The target is an mRNA interferase from the Terrabacteria group, possibly a single domain of the full protein. Enzymes of this kind are bacterial toxins that cleave RNA.

Target sequence: MRRGEIRWADLDPGRGAESNKRRPAVIVSNDGANTTAARLGRGVITVVPVTSNIDRVYPFQVLLPSATTGLAHDSKAQAEQVRSIAGERVGSLIGTVTGVQLAALDEALRLHLAL

The site considered here combines loop, strand and helix, and the binder is a nanobody of 126 residues.

Starting nanobody sequence: QVQLVESGGGLVQAGGSLRLSCAASGRGLLNQIMGWFRQAPGKEREIVGAILPVAGSTYYADSVRGRVTISRDYAQNTVYLQMNSLKPEDTAVYYCAASMTWRRGKPGLPEEYTYWGQGTQVTVSS

The predicted pose of the binder on its target:
């Protein structure tokens, strides 16, 4: 598992506007943490959920076209829904965001988190 | 805070081509929708086209479809408007604009854009 990978993730039932169900997600935790979680078969992975509902894309969200990501539909990453999940909830690889897409996601996270 | 500076305007003969540039600086540049607008004397500002962040999907006004191309250079933070087969009706001040929010089907509304350049004049002679 590496930062910038798009994987299926089992997202616990959300509350309110939070995403729920099994959905694509972008791994955003650092690779040191990702490697440790994979080696131990436990621990946490930080992800940004992905949705195909792109009627509106806010500054804290990143458009992810299907053509460059391997996603079935044009989608968006929702940095405002960044969350930690158990490593065993991270599933199979769908694709990897491009360098430009990852940089845009970094900007979206910084914006939302006021960093 | 985003700053936008247009360049590349000038006088061109009908049927000719011109490439406009918009240099962007500031924060959040990778997530911005960038648009090109134009305003002819006595008319309202109208969209020419827009380019979405990251993916580079483009939208063009019907009046220019097939004659213009918008492209983006992320390394230089610059957006280009290539205009071909220019007509006297294309004479206008051309503006670069940036939006932090995108709505599907709505990139043509000037009120969706927060940041604006000062404009560059394009004159197409008969």
């Amino acid at each position: 598992m590496r930062r910038g990978e798009i994987r299926w993730a089992d997202l616990d039932p959300g509350r309110g506007a939070e995403s729920n169900k099994r959905r694509p997600a972008v791994i955003v935790s650092n690779d040191g943490a990702n490697t440790t979680a994979a080696r131990l078969g436990r621990g946490v992975i930080t992800v940004v959920p992905v949705t195909s509902n792109i009627d509106r894309v806010y500054p804290f969200q990143v458009l992810l076209p299907s053509a460059t990501t391997g996603l079935a539909h044009d989608s968006k990453a929702q940095a405002e829904q960044v969350r930690s999940i158990a490593g065993e909830r991270v599933g199979s690889l769908i694709g990897t965001v491009t360098g430009v897409q990852l940089a845009a996601l970094d900007e979206a996270l910084r914006l939302h988190l006021a960093l | 805070q985003v700053q936008l500076v247009e360049s590349g305007g000038g006088l061109v003969q009908a049927g000719g081509s011109l490439r406009l540039s918009c240099a962007a600086s500031g924060r959040g540049l990778l997530n911005q929708i960038m648009g090109w607008f134009r305003q002819a004397p006595g008319k309202e500002r109208e969209i020419v086209g827009a380019i979405l962040p990251v993916a580079g999907s483009t939208y063009y006004a019907d009046s220019v479809r097939g004659r213009v191309t918008i492209s983006r250079d992320y390394a230089q933070n610059t957006v280009y408007l290539q205009m071909n087969s220019l007509k006297p009706e294309d004479t206008a001040v051309y503006y670069c604009a940036a939006s932090m929010t995108w709505r599907r089907g709505k990139p043509g509304l000037p009120e969706e854009y927060t940041y604006w350049g000062q404009g560059t004049q394009v004159t197409v002679s008969s």

On the target, the site comprises loop residues I54, D55, R56, V57, Y58, P59 and P65, strand residues Q61 and L63, and helical residues V100, Q101, A103, A104, E107, A108 and L111. Numbering runs sequentially along each chain, without an antibody numbering scheme, and every swap is made in the binder.

All structures, and all verdicts on whether binding rises, falls or holds, come from computation rather than measurement. Each mutant is built from and compared with the incumbent, the best design up to that point. The first incumbent is the starting nanobody, which the model cannot place reliably on the target.

## Mutant 1: CDR2

Swapping V to A at position 54 and A to G at position 55 gives a better predicted binder. A defined pose now appears, in which the binder's A54 rests against target Q101 and hydrogen-bonds to it through the backbone, while G55 grazes target P65. Both swaps remove bulk, which may let the CDR2 backbone approach the helix, although their contributions cannot be separated. This mutant becomes the incumbent.

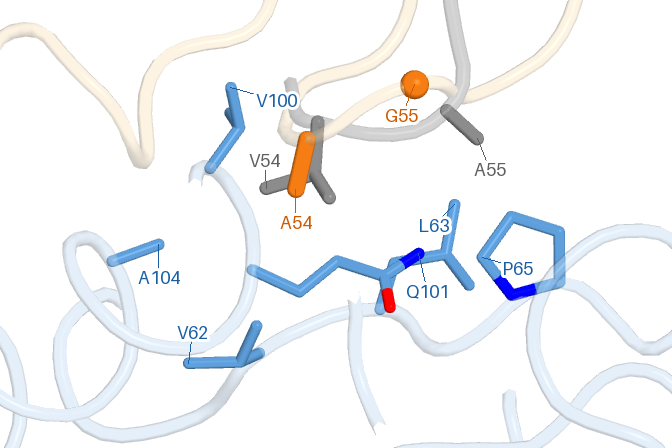
The swaps V to A at 54 and A to G at 55 near target P65 and Q101, with old side chains gray, new ones orange and target residues blue. Dashes in these pictures mark polar contacts in a single prediction; the discussion ignores those that don't recur across predictions.

## Mutant 2: CDR3

With R to Y at position 103 and R to S at position 104, the modelled interface deteriorates sharply. In the incumbent, the binder's R103 lies against target R56 despite their like charges, and R104 contacts target I54 while pairing its backbone with that of D55. The mutant has no dependable pose. Since removing a repulsion ought to help, the loss of R104 is a plausible cause, though tyrosine may also fit poorly at 103.

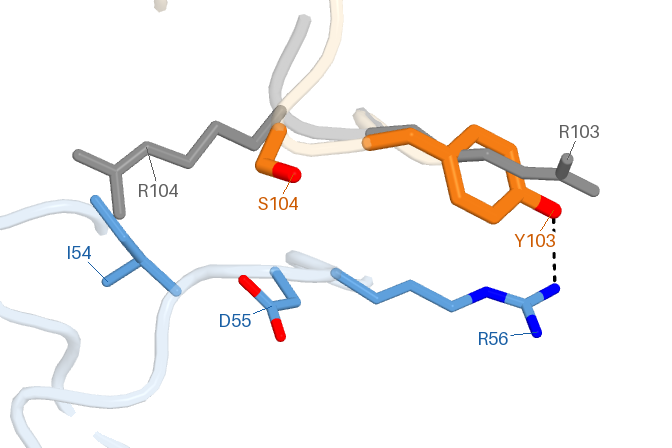
The swaps R to Y at 103 and R to S at 104, with target I54, D55 and R56.

## Mutant 3: CDR1 and CDR2

The combination of L to V at position 30 and A to M at position 54 is far inferior by the score. The binder's L30 had covered target A103, A104 and E107, with a backbone hydrogen bond to E107, and A54 had sat against target Q101. Neither arrangement can be traced in the mutant, whose placement is uncertain. Valine may be too short for the helix surface, or methionine too long for the space beside Q101.

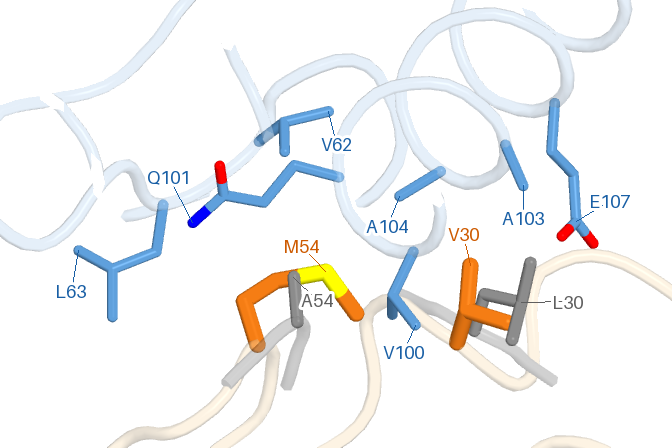
The swaps L to V at 30 and A to M at 54, with target Q101, A103, A104 and E107.

## Mutant 4: all three CDRs

This mutant carries L to I at position 30, N to R at position 31, L to G at position 52 and T to L at position 101, and it is a much poorer predicted binder. All four original residues touch the target: L30 lies on the helix, N31 hydrogen-bonds to the backbone of A104, L52 meets L63, and T101 meets R56 and Y58. No reliable pose survives. Glycine necessarily gives up the hydrophobic side chain at 52, but with so much disturbed, no single swap can be blamed.

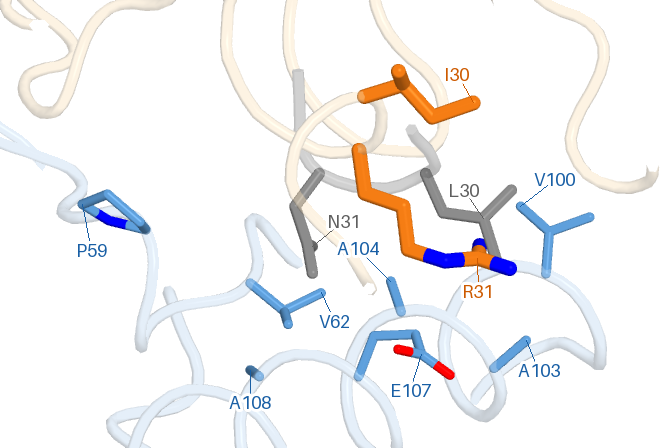
The swaps L to I at 30 and N to R at 31, with target A103, A104, E107 and A108.

## Mutant 5: CDR1 and CDR3

The modelled interface deteriorates on swapping L to S at position 29 and T to A at position 101. The binder's L29 had only brushed target E107, whereas T101 had packed against target R56 and Y58. Both replacements are smaller, and the model no longer settles on a pose. Lost packing at 101 is a reasonable explanation, but leucine may matter more than its light contact suggests.

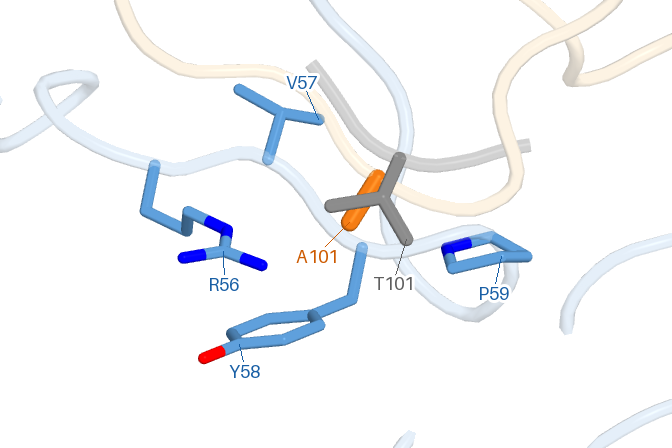
The swap T to A at 101, with target R56, V57, Y58 and P59.

## Mutant 6: CDR3

Together, T to V at position 101, W to Y at position 102, R to E at position 103 and E to K at position 112 prove superior by the score. The clearest chemical change is at binder position 103, where glutamate forms a salt bridge with target R56 in place of an encounter between two positive charges. V101 keeps threonine's contacts with target R56 and Y58. Y102 preserves the packing and backbone hydrogen bond with target V57 but gives up tryptophan's contact with L63, and position 112 engages the target in neither form. The charge reversal at 103 is the likeliest contributor, although it is not isolated. All four swaps are carried forward.

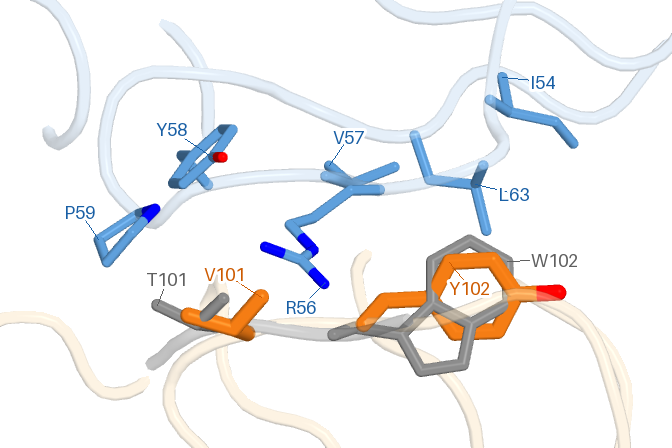
The swaps T to V at 101 and W to Y at 102, with target R56, V57, Y58 and L63.

## Mutant 7: CDR1

Swapping N to L at position 31 and I to V at position 33 improves the modelled interface. Neither new residue has a lasting target contact, and the hydrogen bond from the binder's N31 to the backbone of target A104 disappears. Instead, the pose shifts. The binder's R27 gains a salt bridge with target E107, L29 packs against the same glutamate, and L30 reaches target L111 while giving up A103, A104 and its backbone bond to E107. The benefit therefore seems indirect, arising from a new seating of CDR1 along the helix. The mutant takes over as incumbent.

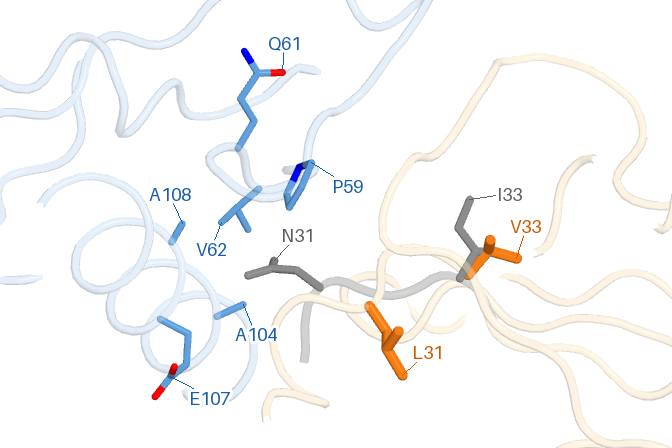
The swaps N to L at 31 and I to V at 33, with target P59, Q61, A104 and E107.

## Mutant 8: CDR1

A poorer predicted binder results from R to K at position 27 and L to P at position 29. Lysine keeps the positive charge but does not reproduce arginine's salt bridge with target E107. Proline only skims E107, where leucine had covered both it and A103. Farther away, the binder's V101 trades target R56 for Y58. Both swaps loosen contact with the helix, suggesting that reach and shape matter here as well as charge.

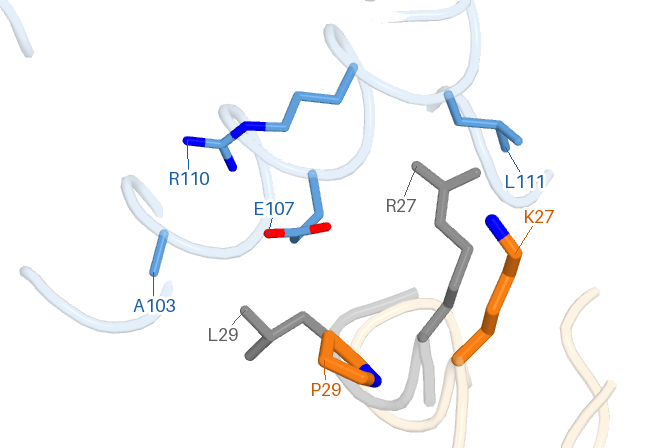
The swaps R to K at 27 and L to P at 29, with target A103, E107, R110 and L111.

## Mutant 9: CDR1 and CDR3

The mutant with L to V at position 30 and R to Y at position 104 is markedly inferior by the score. The binder's V30 touches target A104 and E107 but no longer L111, and neighbouring L29 loses its packing on E107. Y104 retains the backbone bond to target D55, packs against I54 and L63, and hydrogen-bonds to D74, but it forfeits the salt bridge that R104 makes with D55 in the incumbent. The new contacts evidently fail to compensate. Each position has now featured in other heavy losses, though always alongside further swaps.

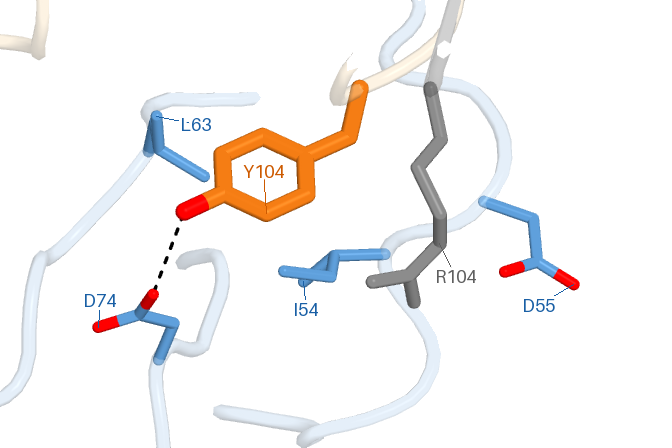
The swap R to Y at 104, with target I54, D55, L63 and D74.

## Mutant 10: CDR3

Reverting Y to W at position 102 and E to R at position 103 makes the modelled interface deteriorate. Tryptophan keeps the interactions with target V57 and adds contact with I54. Arginine, however, replaces the salt bridge to target R56 with repulsion, and the binder's V101 also loses touch with R56. Since the aromatic contacts are preserved, this supports the inference that the negative charge at 103 is the valuable feature.

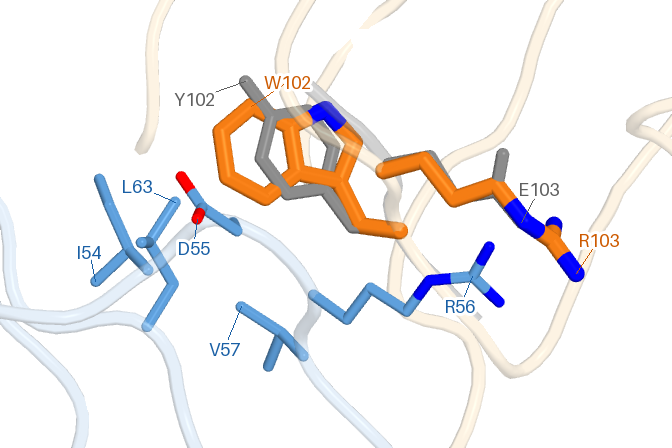
The swaps Y to W at 102 and E to R at 103, with target I54, R56 and V57.

## Mutant 11: CDR3

The swaps P to G at position 107 and G to Y at position 108 yield a better predicted binder. Neither binder position contacts the target consistently, before or after, and the only gain is packing between the binder's R104 and target I54. Removing a proline and moving a glycine could change how CDR3 bends, but the contacts do little to explain the result. Both swaps join the incumbent.

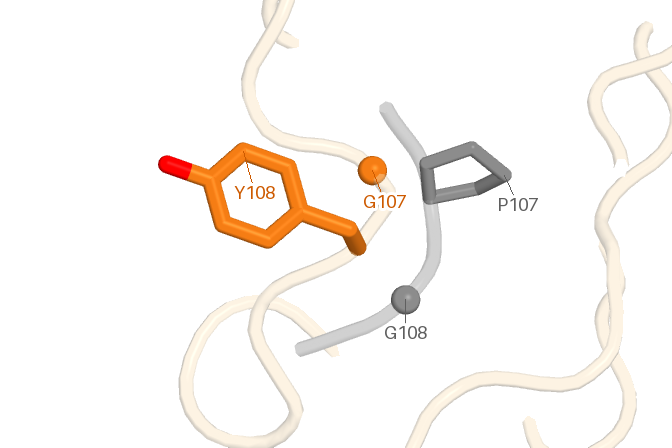
The swaps P to G at 107 and G to Y at 108, with no target residue near enough to be drawn.

## Mutant 12: CDR1

On swapping L to N at position 29 and Q to Y at position 32, the modelled interface deteriorates severely. The binder's L29 had lain across target A103 and E107, while Q32 had packed against V57 and hydrogen-bonded to the backbones of Y58 and Q61. The mutant cannot be placed with confidence. Asparagine is a polar substitute for a hydrophobic contact, and a rigid tyrosine ring may be unable to reach the backbone groups as glutamine does.

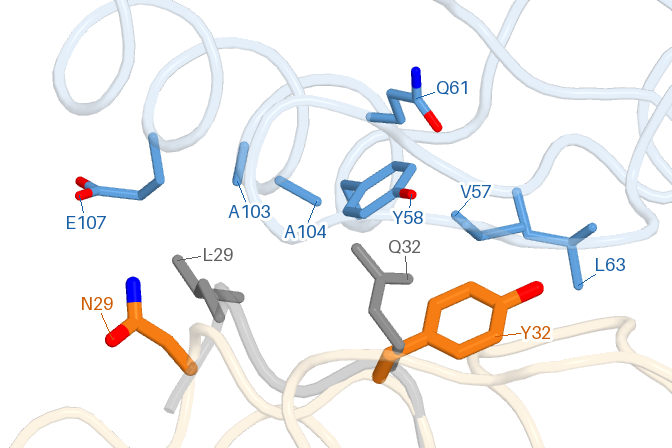
The swaps L to N at 29 and Q to Y at 32, with target V57, Y58, Q61, A103 and E107.

## Mutant 13: CDR1 and CDR3

With Q to K at position 32 and Y to F at position 102, predicted binding is essentially unchanged. The binder's K32 packs against target V57 and P59 and donates hydrogen bonds to the backbones of P59 and Q61, much as glutamine did to Y58 and Q61. F102 keeps both interactions with target V57, and V101 picks up P59. A flexible donor thus appears sufficient at 32, and the hydroxyl at 102 seems dispensable. The incumbent is retained.

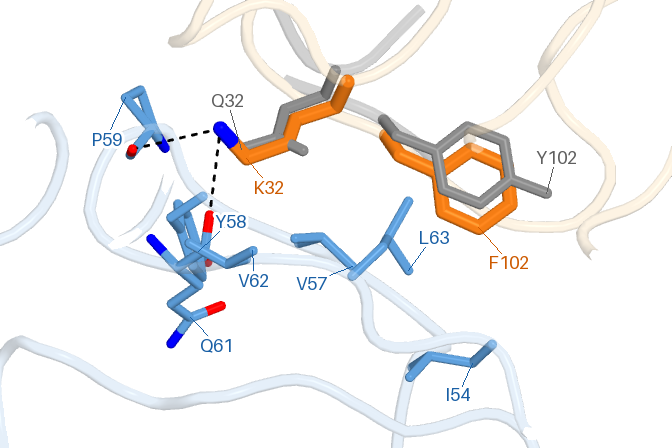
The swaps Q to K at 32 and Y to F at 102, with target V57, Y58, P59 and Q61.

## Mutant 14: CDR2 and CDR3

Restoring the original residues, A to V at position 54 and V to T at position 101, is inferior by the score. The binder's A54 had packed against target V100 and made a backbone hydrogen bond to Q101, whereas valine has only a glancing contact with L63. At binder position 101, threonine meets target R56 just as valine does. The visible loss is therefore at 54, consistent with larger side chains holding CDR2 away from the helix.

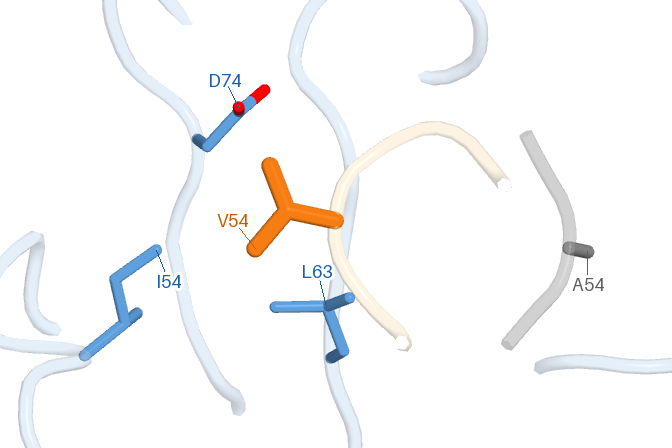
The swap A to V at 54, with the old binder laid onto the new pose and target I54, L63 and D74 drawn.

## Mutant 15: CDR1 and CDR2

The modelled interface improves with G to T at position 28 and P to A at position 53. Position 28 makes no persistent target contact with either residue, and A53 touches target L63 more lightly than proline did. The gains lie elsewhere, as the binder's A54 packs against target Q101 and V101 against P59. Altered loop geometry may allow a closer fit, though neither swap can be credited alone. This mutant becomes the incumbent.

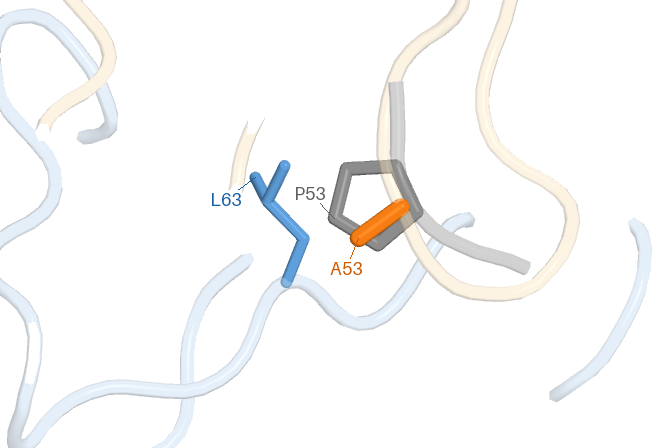
The swap P to A at 53, with target L63.

## Mutant 16: CDR1 and CDR3

Swapping L to R at position 30 and V to K at position 101 produces a far poorer predicted binder. The binder's R30 still packs against target E107 and L111 and even adds a salt bridge to E107. K101 keeps target P59 but loses R56, whose positive charge may repel it. Elsewhere, L29 gains target A104, and A54 exchanges packing on Q101 for L63. Burying charges at two hydrophobic positions probably costs more than the added salt bridge returns.

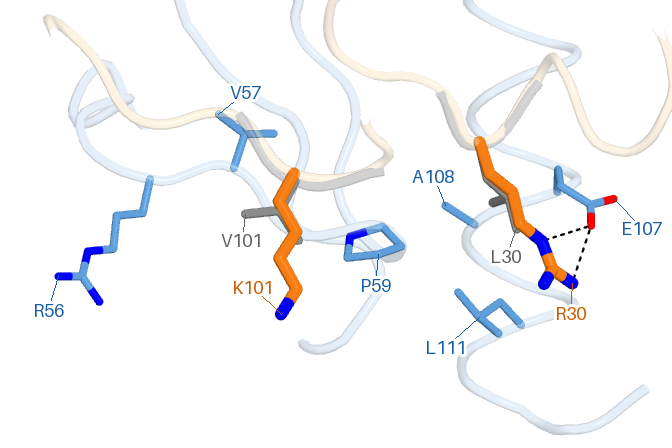
The swaps L to R at 30 and V to K at 101, with target R56, P59, E107 and L111.

## The resulting design

The best design overall is mutant 15, which accumulates the swaps of mutants 1, 6, 7, 11 and 15. It is a far better predicted binder than the starting nanobody, and its interface is modelled with confidence.

Final nanobody sequence: QVQLVESGGGLVQAGGSLRLSCAASGRTLLLQVMGWFRQAPGKEREIVGAILAAGGSTYYADSVRGRVTISRDYAQNTVYLQMNSLKPEDTAVYYCAASMVYERGKGYLPEKYTYWGQGTQVTVSS

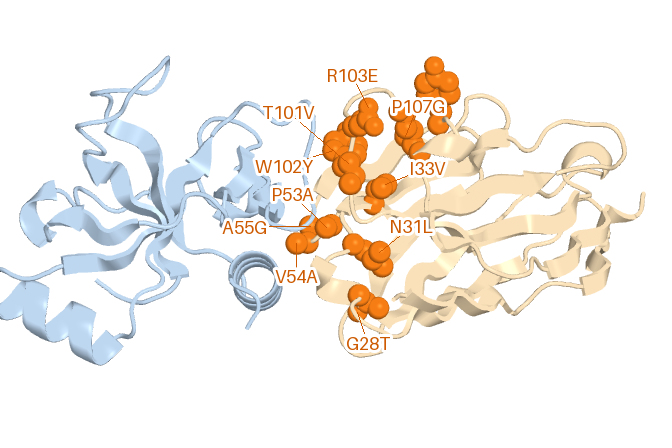
The whole final complex, with the target pale blue, the binder pale orange and side chains that differ from the start as orange spheres.

Along the target's loop, the predictions favor complementary charges combined with backbone pairing. The binder's E103 meets target R56, and its R104 meets D55, while the backbones of binder residues 102 and 104 bond to V57 and D55. Position 102 suits an aromatic ring against V57, with phenylalanine apparently as acceptable as tyrosine. Position 101 suits a compact, uncharged residue such as valine against R56 and P59, with the binder's M100 also resting on P59. Position 32 calls for a flexible hydrogen-bond donor, glutamine or lysine, directed at the target backbone.

Along the helix, the predictions favor arginine at binder position 27 for target E107, and leucines at 29 and 30 to cover A103, E107 and L111. A small residue at 54 lets the backbone reach target Q101, flanked by the binder's L52 on L63 and framework Y74 on V100. Residues with little or no target contact also merit variation, since they appear to influence how the loops sit.

The predictions disfavor positive charge facing target R56, bulk at binder position 54, loss of arginine at 27 or 104, and replacement of either leucine at 29 or 30. Because every mutant combines several swaps, these preferences remain inferences about individual positions.